The target is a protease inhibitor from rosids, possibly one domain of it: MTRNQLGPSQLADPSQLAETLIETKSEGKRSLKVTNCKGKSSWPELIGVKGTVAEATIERENPLVDAIIVLEGTPVTRDFLCDRVRVWVNTDGIVTQIPHIG

The starting binder is a nanobody, numbered sequentially along its chain: QVQLVESGGGSVQAGGSLRLSCVASGDLFGDLNMGWFRQAPGKEREGVAALKRSSGRTYYADSVKGRFTVSLDNAKNTVYLQMNSLKPEDTALYYCAAARPFSYNYLDPSDYDYWGQGTQVTVSA

In silico complex, binder last:
């Protein structure tokens, strides 16, 4: 059974999945915020936290996502999923990158 | 290291229920993810249900969704598998397994490092 690789990736960058920016309509502060994913999408405050604590925090704060711990250097798919947050950790199990939906 | 002891297997008629238990000892982290697997005669071992210890999130094979429930008692370091509406095709040797939190696929046996000896479940028509 193959892991996480079910088909070609739609987008590698979360902002490109459903976003179209039309600059001709950006009068004042009107801008299009288009996301396919619901709820909190980024956890910059979790850098330096133990990975299992970050995992629990992420899933509590957005119950629509599955947070998975990934050891730095592990090859991963280039797909994008709205219900996944990769929690990159070093060999001590400490978060090294800002966790985000993708 | 980690030792896993299953219990609660047995024989039941179709439509019946069983609850399996798995007591973990020697767990160094308390963070280990737990899973239930089964192997029927002539088949490969397959994932049944799993529980991520950090958040309590659960995962189920499609064939058991709505019938089986995995749960955890942290105080007793025990994971349970409640099996309801049992069918003859659920007949198998059931294994408890544990993994460090780096698992990508919670129902894939290759992600699990620690295994119990298994408890037999037999469901008669």
């Amino acid at each position: 059974m193959t892991r996480n690789q079910l088909g070609p990736s739609q987008l590698a960058d979360p902002s490109q999945l459903a976003e179209t920016l039309i600059e001709t309509k950006s009068e004042g502060k009107r801008s299009l915020k288009v996301t396919n994913c619901k709820g909190k999408s980024s956890w910059p405050e979790l850098i330096g936290v133990k990975g299992t604590v970050a995992e629990a925090t992420i899933e509590r704060e957005n119950p629509l996502v599955d947070a998975i711990i990934v050891l730095e250097g592990t090859p991963v798919t280039r797909d994008f999923l709205c219900d996944r947050v990769r929690v990159w950790v070093n060999t001590d199990g400490i978060v090294t990158q800002i966790p985000h939906i993708g | 290291q980690v030792q896993l002891v299953e219990s609660g297997g047995g024989s039941v008629q179709a439509g019946g229920s069983l609850r399996l238990s798995c007591v973990a000892s020697g767990d160094l982290f308390g963070d280990l993810n737990m899973g239930w697997f089964r192997q029927a005669p002539g088949k490969e071992r397959e994932g049944v249900a799993a529980l991520k210890r950090s958040s309590g999130r659960t995962y189920y094979a499609d064939s058991v969704k709505g019938r089986f429930t995995v749960s955890l008692d942290n105080a007793k370091n025990t994971v349970y598998l409640q099996m309801n509406s049992l069918k003859p095709e659920d007949t198998a040797l059931y294994y408890c397994a544990a993994a460090r939190p780096f698992s990508y696929n919670y129902l894939d046996p290759s992600d699990y490092d620690y295994w119990g000896q298994g408890t037999q479940v037999t469901v008669s028509a």

Every structure and binding outcome here comes from prediction, not measurement.

## Round 1

Per the model, Y59F+Y106R moves binding neither up nor down. The binder's Phe59, in CDR2, still rests against the target's Asp66 but lacks the hydroxyl that hydrogen-bonded to it. In CDR3, a lightly touching Tyr106 becomes an arginine that forms salt bridges with the target's Glu55 and Asp66 and a hydrogen bond to its Ala67 backbone. Gain and loss may cancel, and we keep the starting design.

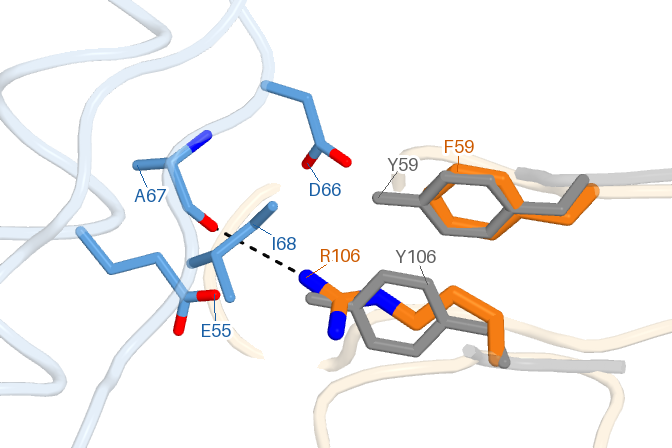
Y59F+Y106R near the target's Glu55, Asp66, Ala67 and Ile68, with old side chains gray, new ones orange and target residues blue. These views use one predicted model apiece and draw its polar contacts as dashes; the discussion ignores those that don't recur across predictions.

## Round 2

The Y59F+Y106N change seems to hurt predicted binding, and the model finds no reliable pose. Only position 106 differs from the previous variant, so alongside Phe59, asparagine fares worse than arginine. Perhaps it is too short to reach the target's acidic side chains.

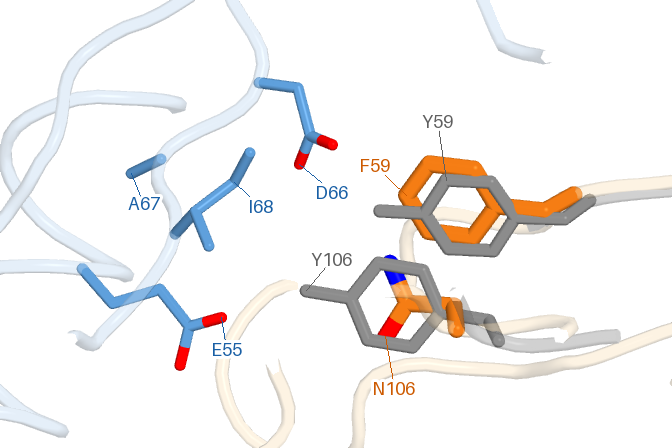
Y59F+Y106N beside the target's Glu55, Asp66, Ala67 and Ile68.

## Round 3

We try R57N+Y104N, and binding drops, per the model, leaving the pose uncertain. The binder's Arg57 had a salt bridge to the target's Asp66 and a hydrogen bond to its Val65 backbone, while Tyr104 lay against the target's Val70 and Thr74. Asparagine offers neither charge nor ring, and either loss could matter.

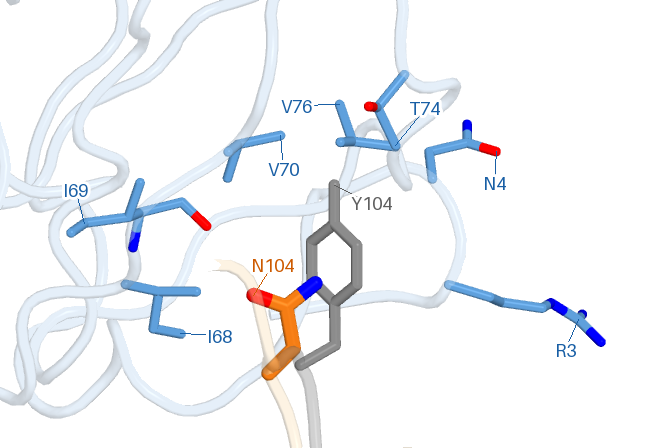
Y104N with the target's Ile68, Ile69, Val70 and Thr74.

## Round 4

Set against the running best, S110A is indistinguishable in predicted binding. Neither serine nor alanine at this CDR3 position makes lasting contact with the target, which probably explains it. We keep serine.

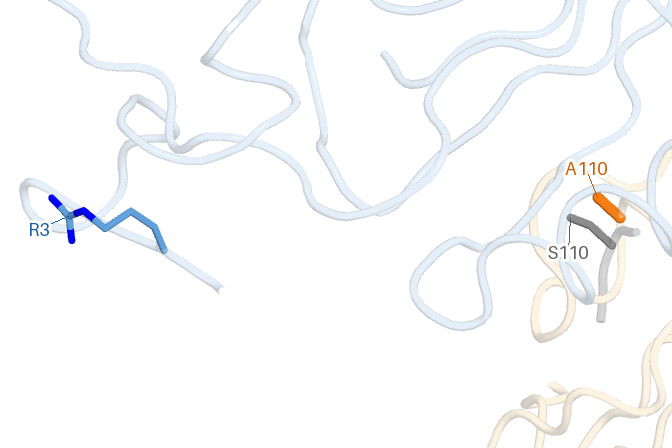
S110A and the target's Arg3.

## Round 5

The S55F+D111E variant is predicted to bind less strongly than the running best, and it has no dependable pose. The binder's Ser55, in CDR2, sat against the target's helical Glu59 and hydrogen-bonded to it, which a bulky phenyl ring cannot do. The binder's Asp111 had no stable contact, so suspicion falls on position 55, though the pair cannot be separated.

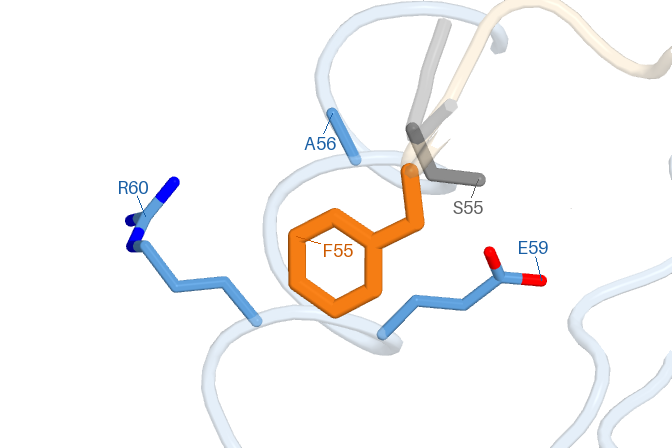
S55F near the target's Ala56, Glu59 and Arg60.

## Round 6

With S55N+F102W, modelled binding moves downward. The pose is unresolved, so we have only the old contacts: the binder's Ser55 on the target's Glu59, and its Phe102 on the target's hydrophobic strand residues Ile69 and Val89. Both replacements are larger, and either might crowd its site.

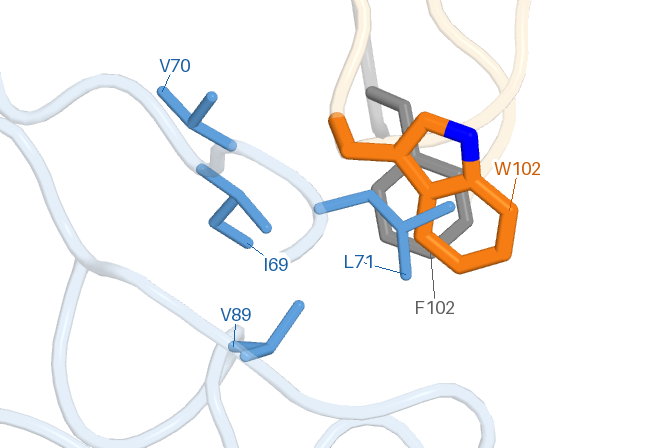
F102W among the target's Ile69, Val70, Leu71 and Val89.

## Round 7

The F102Y change seems to help predicted binding. The binder's Tyr102 covers the target's Ile69 and Val89 just as phenylalanine did. The added hydroxyl has no evident partner, so the contacts leave the gain unexplained. This becomes our running best.

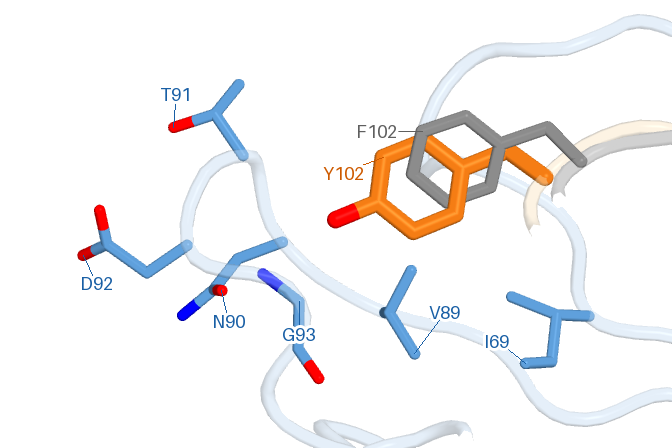
F102Y with the target's Ile69, Val89 and Asn90 through Gly93.

## Round 8

Now we try Y102D, and binding falls sharply, per the model, with no convincing pose. A short, charged carboxylate replaces the binder's ring on the target's Ile69 and Val89. Shedding water to sit on that greasy surface is likely to be costly.

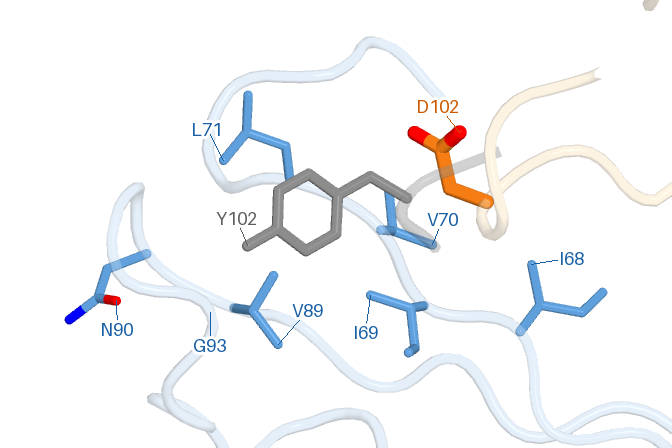
Y102D near the target's Ile69, Val70, Leu71 and Val89.

## Round 9

Against the running best, Y102G proves far inferior in predicted binding. Again the model cannot place the binder securely. Glycine adds no charge but leaves nothing to cover the target's Ile69 and Val89, and it may loosen the loop. Together, these two rounds suggest that the ring itself matters.

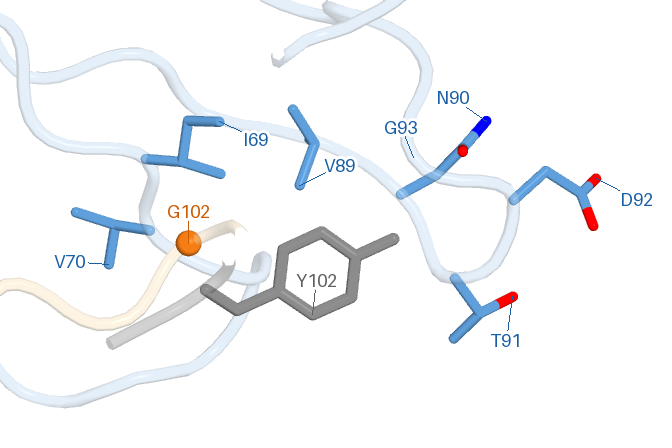
Y102G laid onto the earlier design's pose, with the target's Ile69, Val89 and Gly93.

## Round 10

The L32Y+Y106R variant is expected to bind more strongly than the running best. The binder's Arg106 trades tyrosine's glancing contacts for a salt bridge with the target's Asp66, and its Ser54 now settles against the target's Thr52. Position 32, in CDR1, makes no persistent contact before or after. The salt bridge is a tempting explanation, but arginine brought no net gain in round 1, and neither mutation is tested alone. Both carry forward.

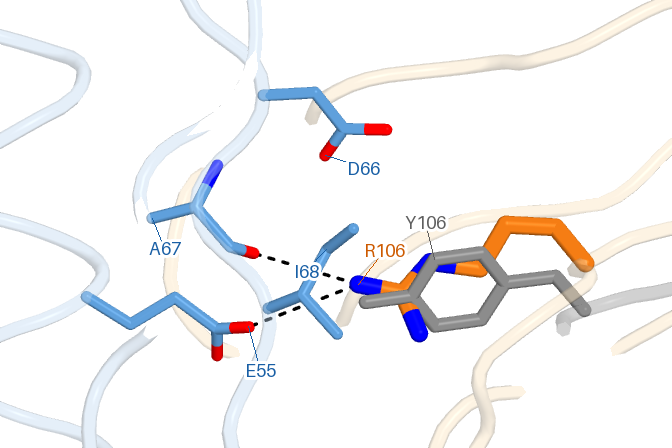
Y106R beside the target's Glu55, Asp66, Ala67 and Ile68.

## Round 11

After L28T+Y104R, computed binding stays about level. The binder's position 28 has no regular contact in either form. At 104, tyrosine's packing on the target's Ile68, Val70 and Thr74 gives way to a hydrogen bond from arginine to the target's Pro75 backbone. That may be an even trade, and the running best stands.

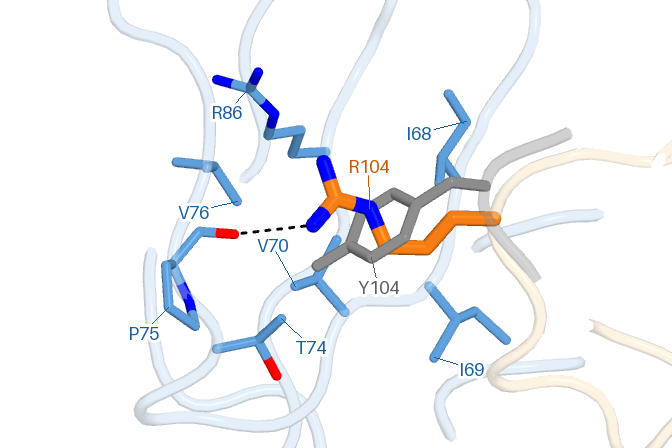
Y104R with the target's Ile68, Val70, Thr74 and Pro75.

## Round 12

The R57K+P101K change seems to hurt predicted binding badly, and no trustworthy pose emerges. Lysine keeps the charge of the binder's Arg57 but lacks the broad guanidinium group suited to engaging the target's Asp66 and Val65 backbone together. The binder's Pro101 rested on the target's Thr52 and may also have stiffened CDR3. Either substitution could be responsible.

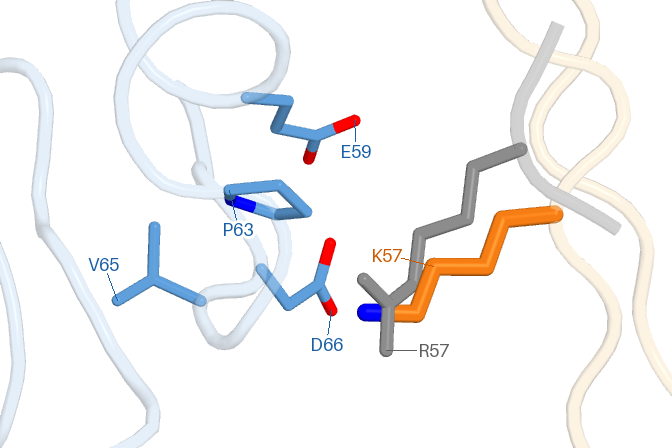
R57K near the target's Glu59, Pro63, Val65 and Asp66.

## Round 13

We try Y59K+R106Y, and binding rises, per the model. The binder's Tyr59 had packed against and hydrogen-bonded to the target's Asp66, which Lys59 only grazes. The restored Tyr106 takes over both roles, in place of arginine's salt bridge.

The pose also shifts. The binder's Arg57 loses its salt bridge to Asp66, while its Ser103 gains a backbone-to-backbone hydrogen bond with the target's Ile69. The benefit may lie in this new seating as a whole. We carry both mutations forward.

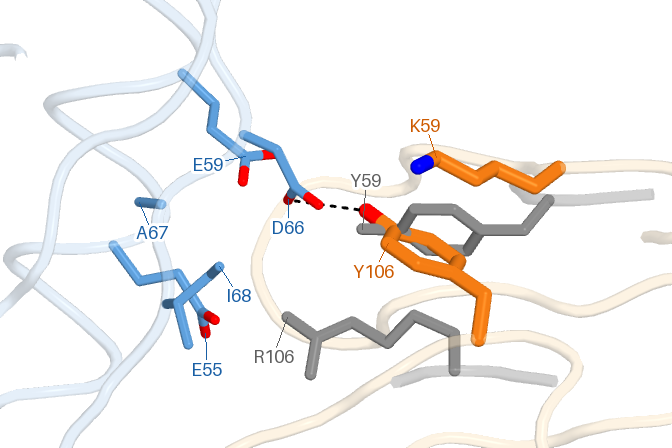
Y59K+R106Y with the target's Glu55, Glu59, Asp66, Ala67 and Ile68.

## Round 14

Compared with the running best, S55K+Y102V is far inferior in modelled binding, and its placement is uncertain. Lysine might seem a match for the target's Glu59, but it is much longer than the binder's snug Ser55. Valine is hydrophobic, yet probably too small to span the target's Ile69 and Val89 as Tyr102 did. We cannot apportion the loss.

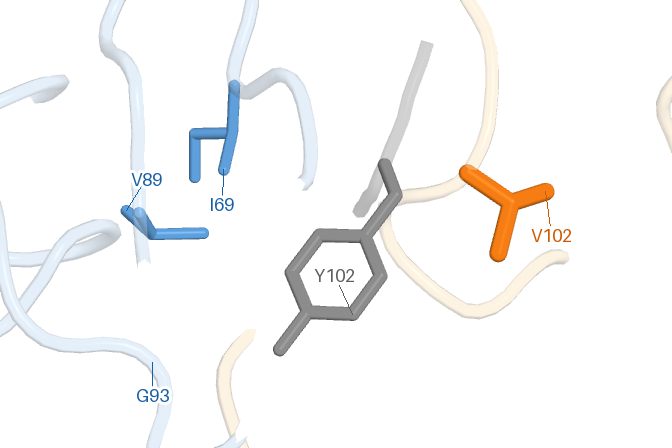
Y102V laid onto the earlier design's pose, with the target's Ile69, Val89 and Gly93.

## Round 15

The S55T+Y106R variant is predicted to bind much less strongly than the running best. The binder's Thr55 touches the target's Glu55 and Glu59 but loses serine's hydrogen bond, while Arg106 swaps tyrosine's hydrogen bond and packing on the target's Asp66 for a salt bridge.

Elsewhere, the binder's Lys52 and Ser54 stop packing on the target's Glu59 and Glu55, respectively, and its Ser103 loses the backbone bond to Ile69. Apparently, one salt bridge cannot make up for this wider loosening, whichever mutation causes it.

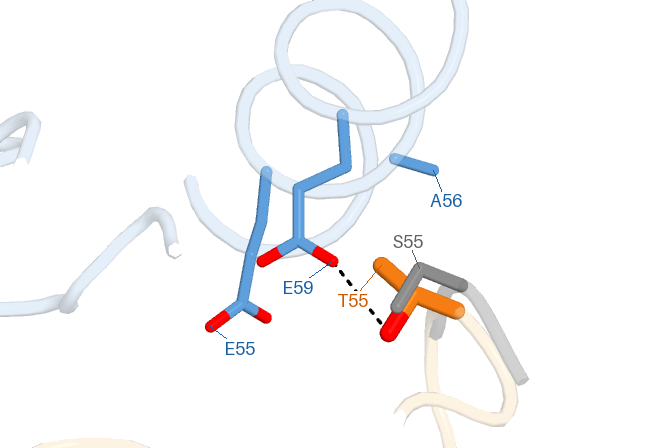
S55T near the target's Glu55, Ala56 and Glu59.

## Round 16

Under S103R+Y106N, predicted binding moves steeply downward, with no settled pose. The binder's Ser103 bonded to the target's Ile69 through its backbone, which arginine could do in principle, though its bulk may interfere. Asn106 gives up the ring that lay on the target's Asp66. This echoes round 2, but neither mutation is isolated here.

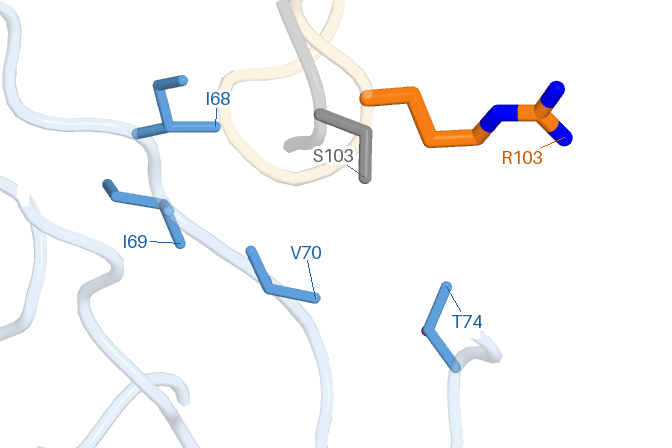
S103R beside the target's Ile68, Ile69, Val70 and Thr74.

## Round 17

The Y104F+N105Y change seems to help predicted binding. The binder's position 104 only brushes the target's Ile68, with or without its hydroxyl. Tyr105, however, packs against Ile68, where asparagine had no lasting contact. The binder's Arg57 also regains its salt bridge to the target's Asp66, while Ser54 stops packing on the target's Glu55. Covering a hydrophobic side chain with a ring is a plausible source of the gain, but the mutations arrive together. We keep both.

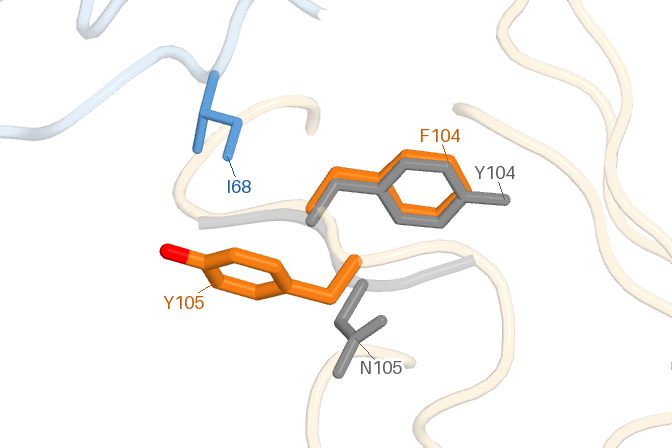
Y104F+N105Y with the target's Ile68.

## The final design

The best design overall carries L32Y+Y59K+F102Y+Y104F+N105Y. Its modelled interface is confident, and it is predicted to bind far better than the start.

Here is its sequence: QVQLVESGGGSVQAGGSLRLSCVASGDLFGDYNMGWFRQAPGKEREGVAALKRSSGRTKYADSVKGRFTVSLDNAKNTVYLQMNSLKPEDTALYYCAAARPYSFYYLDPSDYDYWGQGTQVTVSA

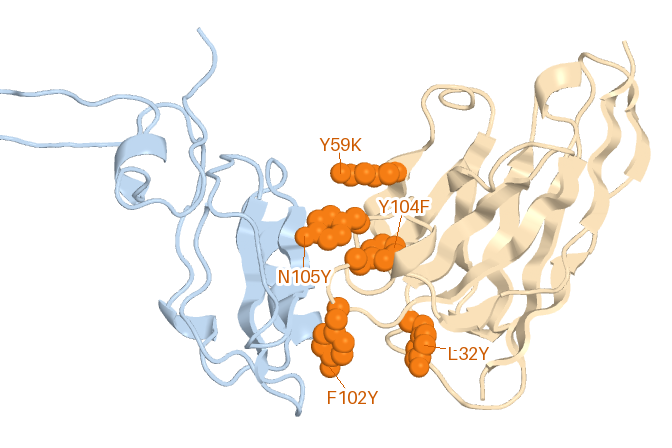
The final complex, with the target pale blue, the binder pale orange and side chains that differ from the start as orange spheres.

So what does this target want? On its acidic patch of Glu55, Glu59 and Asp66, the predictions favor positive charge and well-placed hydroxyls. The binder's Lys52 forms salt bridges with all three, and Arg57 reaches the last two and the nearby backbone. Its Ser54 and Ser55 hydrogen-bond to the glutamates, and Tyr106 to Asp66. Alongside, the binder's Asp31 pairs with the target's Lys50, and Pro101 rests on the target's Thr52.

On the hydrophobic strands, the predictions favor aromatic rings: the binder's Tyr102 over the target's Ile69 and Val89, and Tyr105 on Ile68, with Ser103 bonding to the target's backbone between them.

The clearest thing to avoid is a small or acidic residue at binder position 102. The predictions also disfavor replacing Ser55 or Arg57, or putting asparagine at 106, although those mutations only ever come in pairs. Extra positive charge is no sure gain, since arginine at 106 appears in better, unchanged and worse designs, depending on what accompanies it.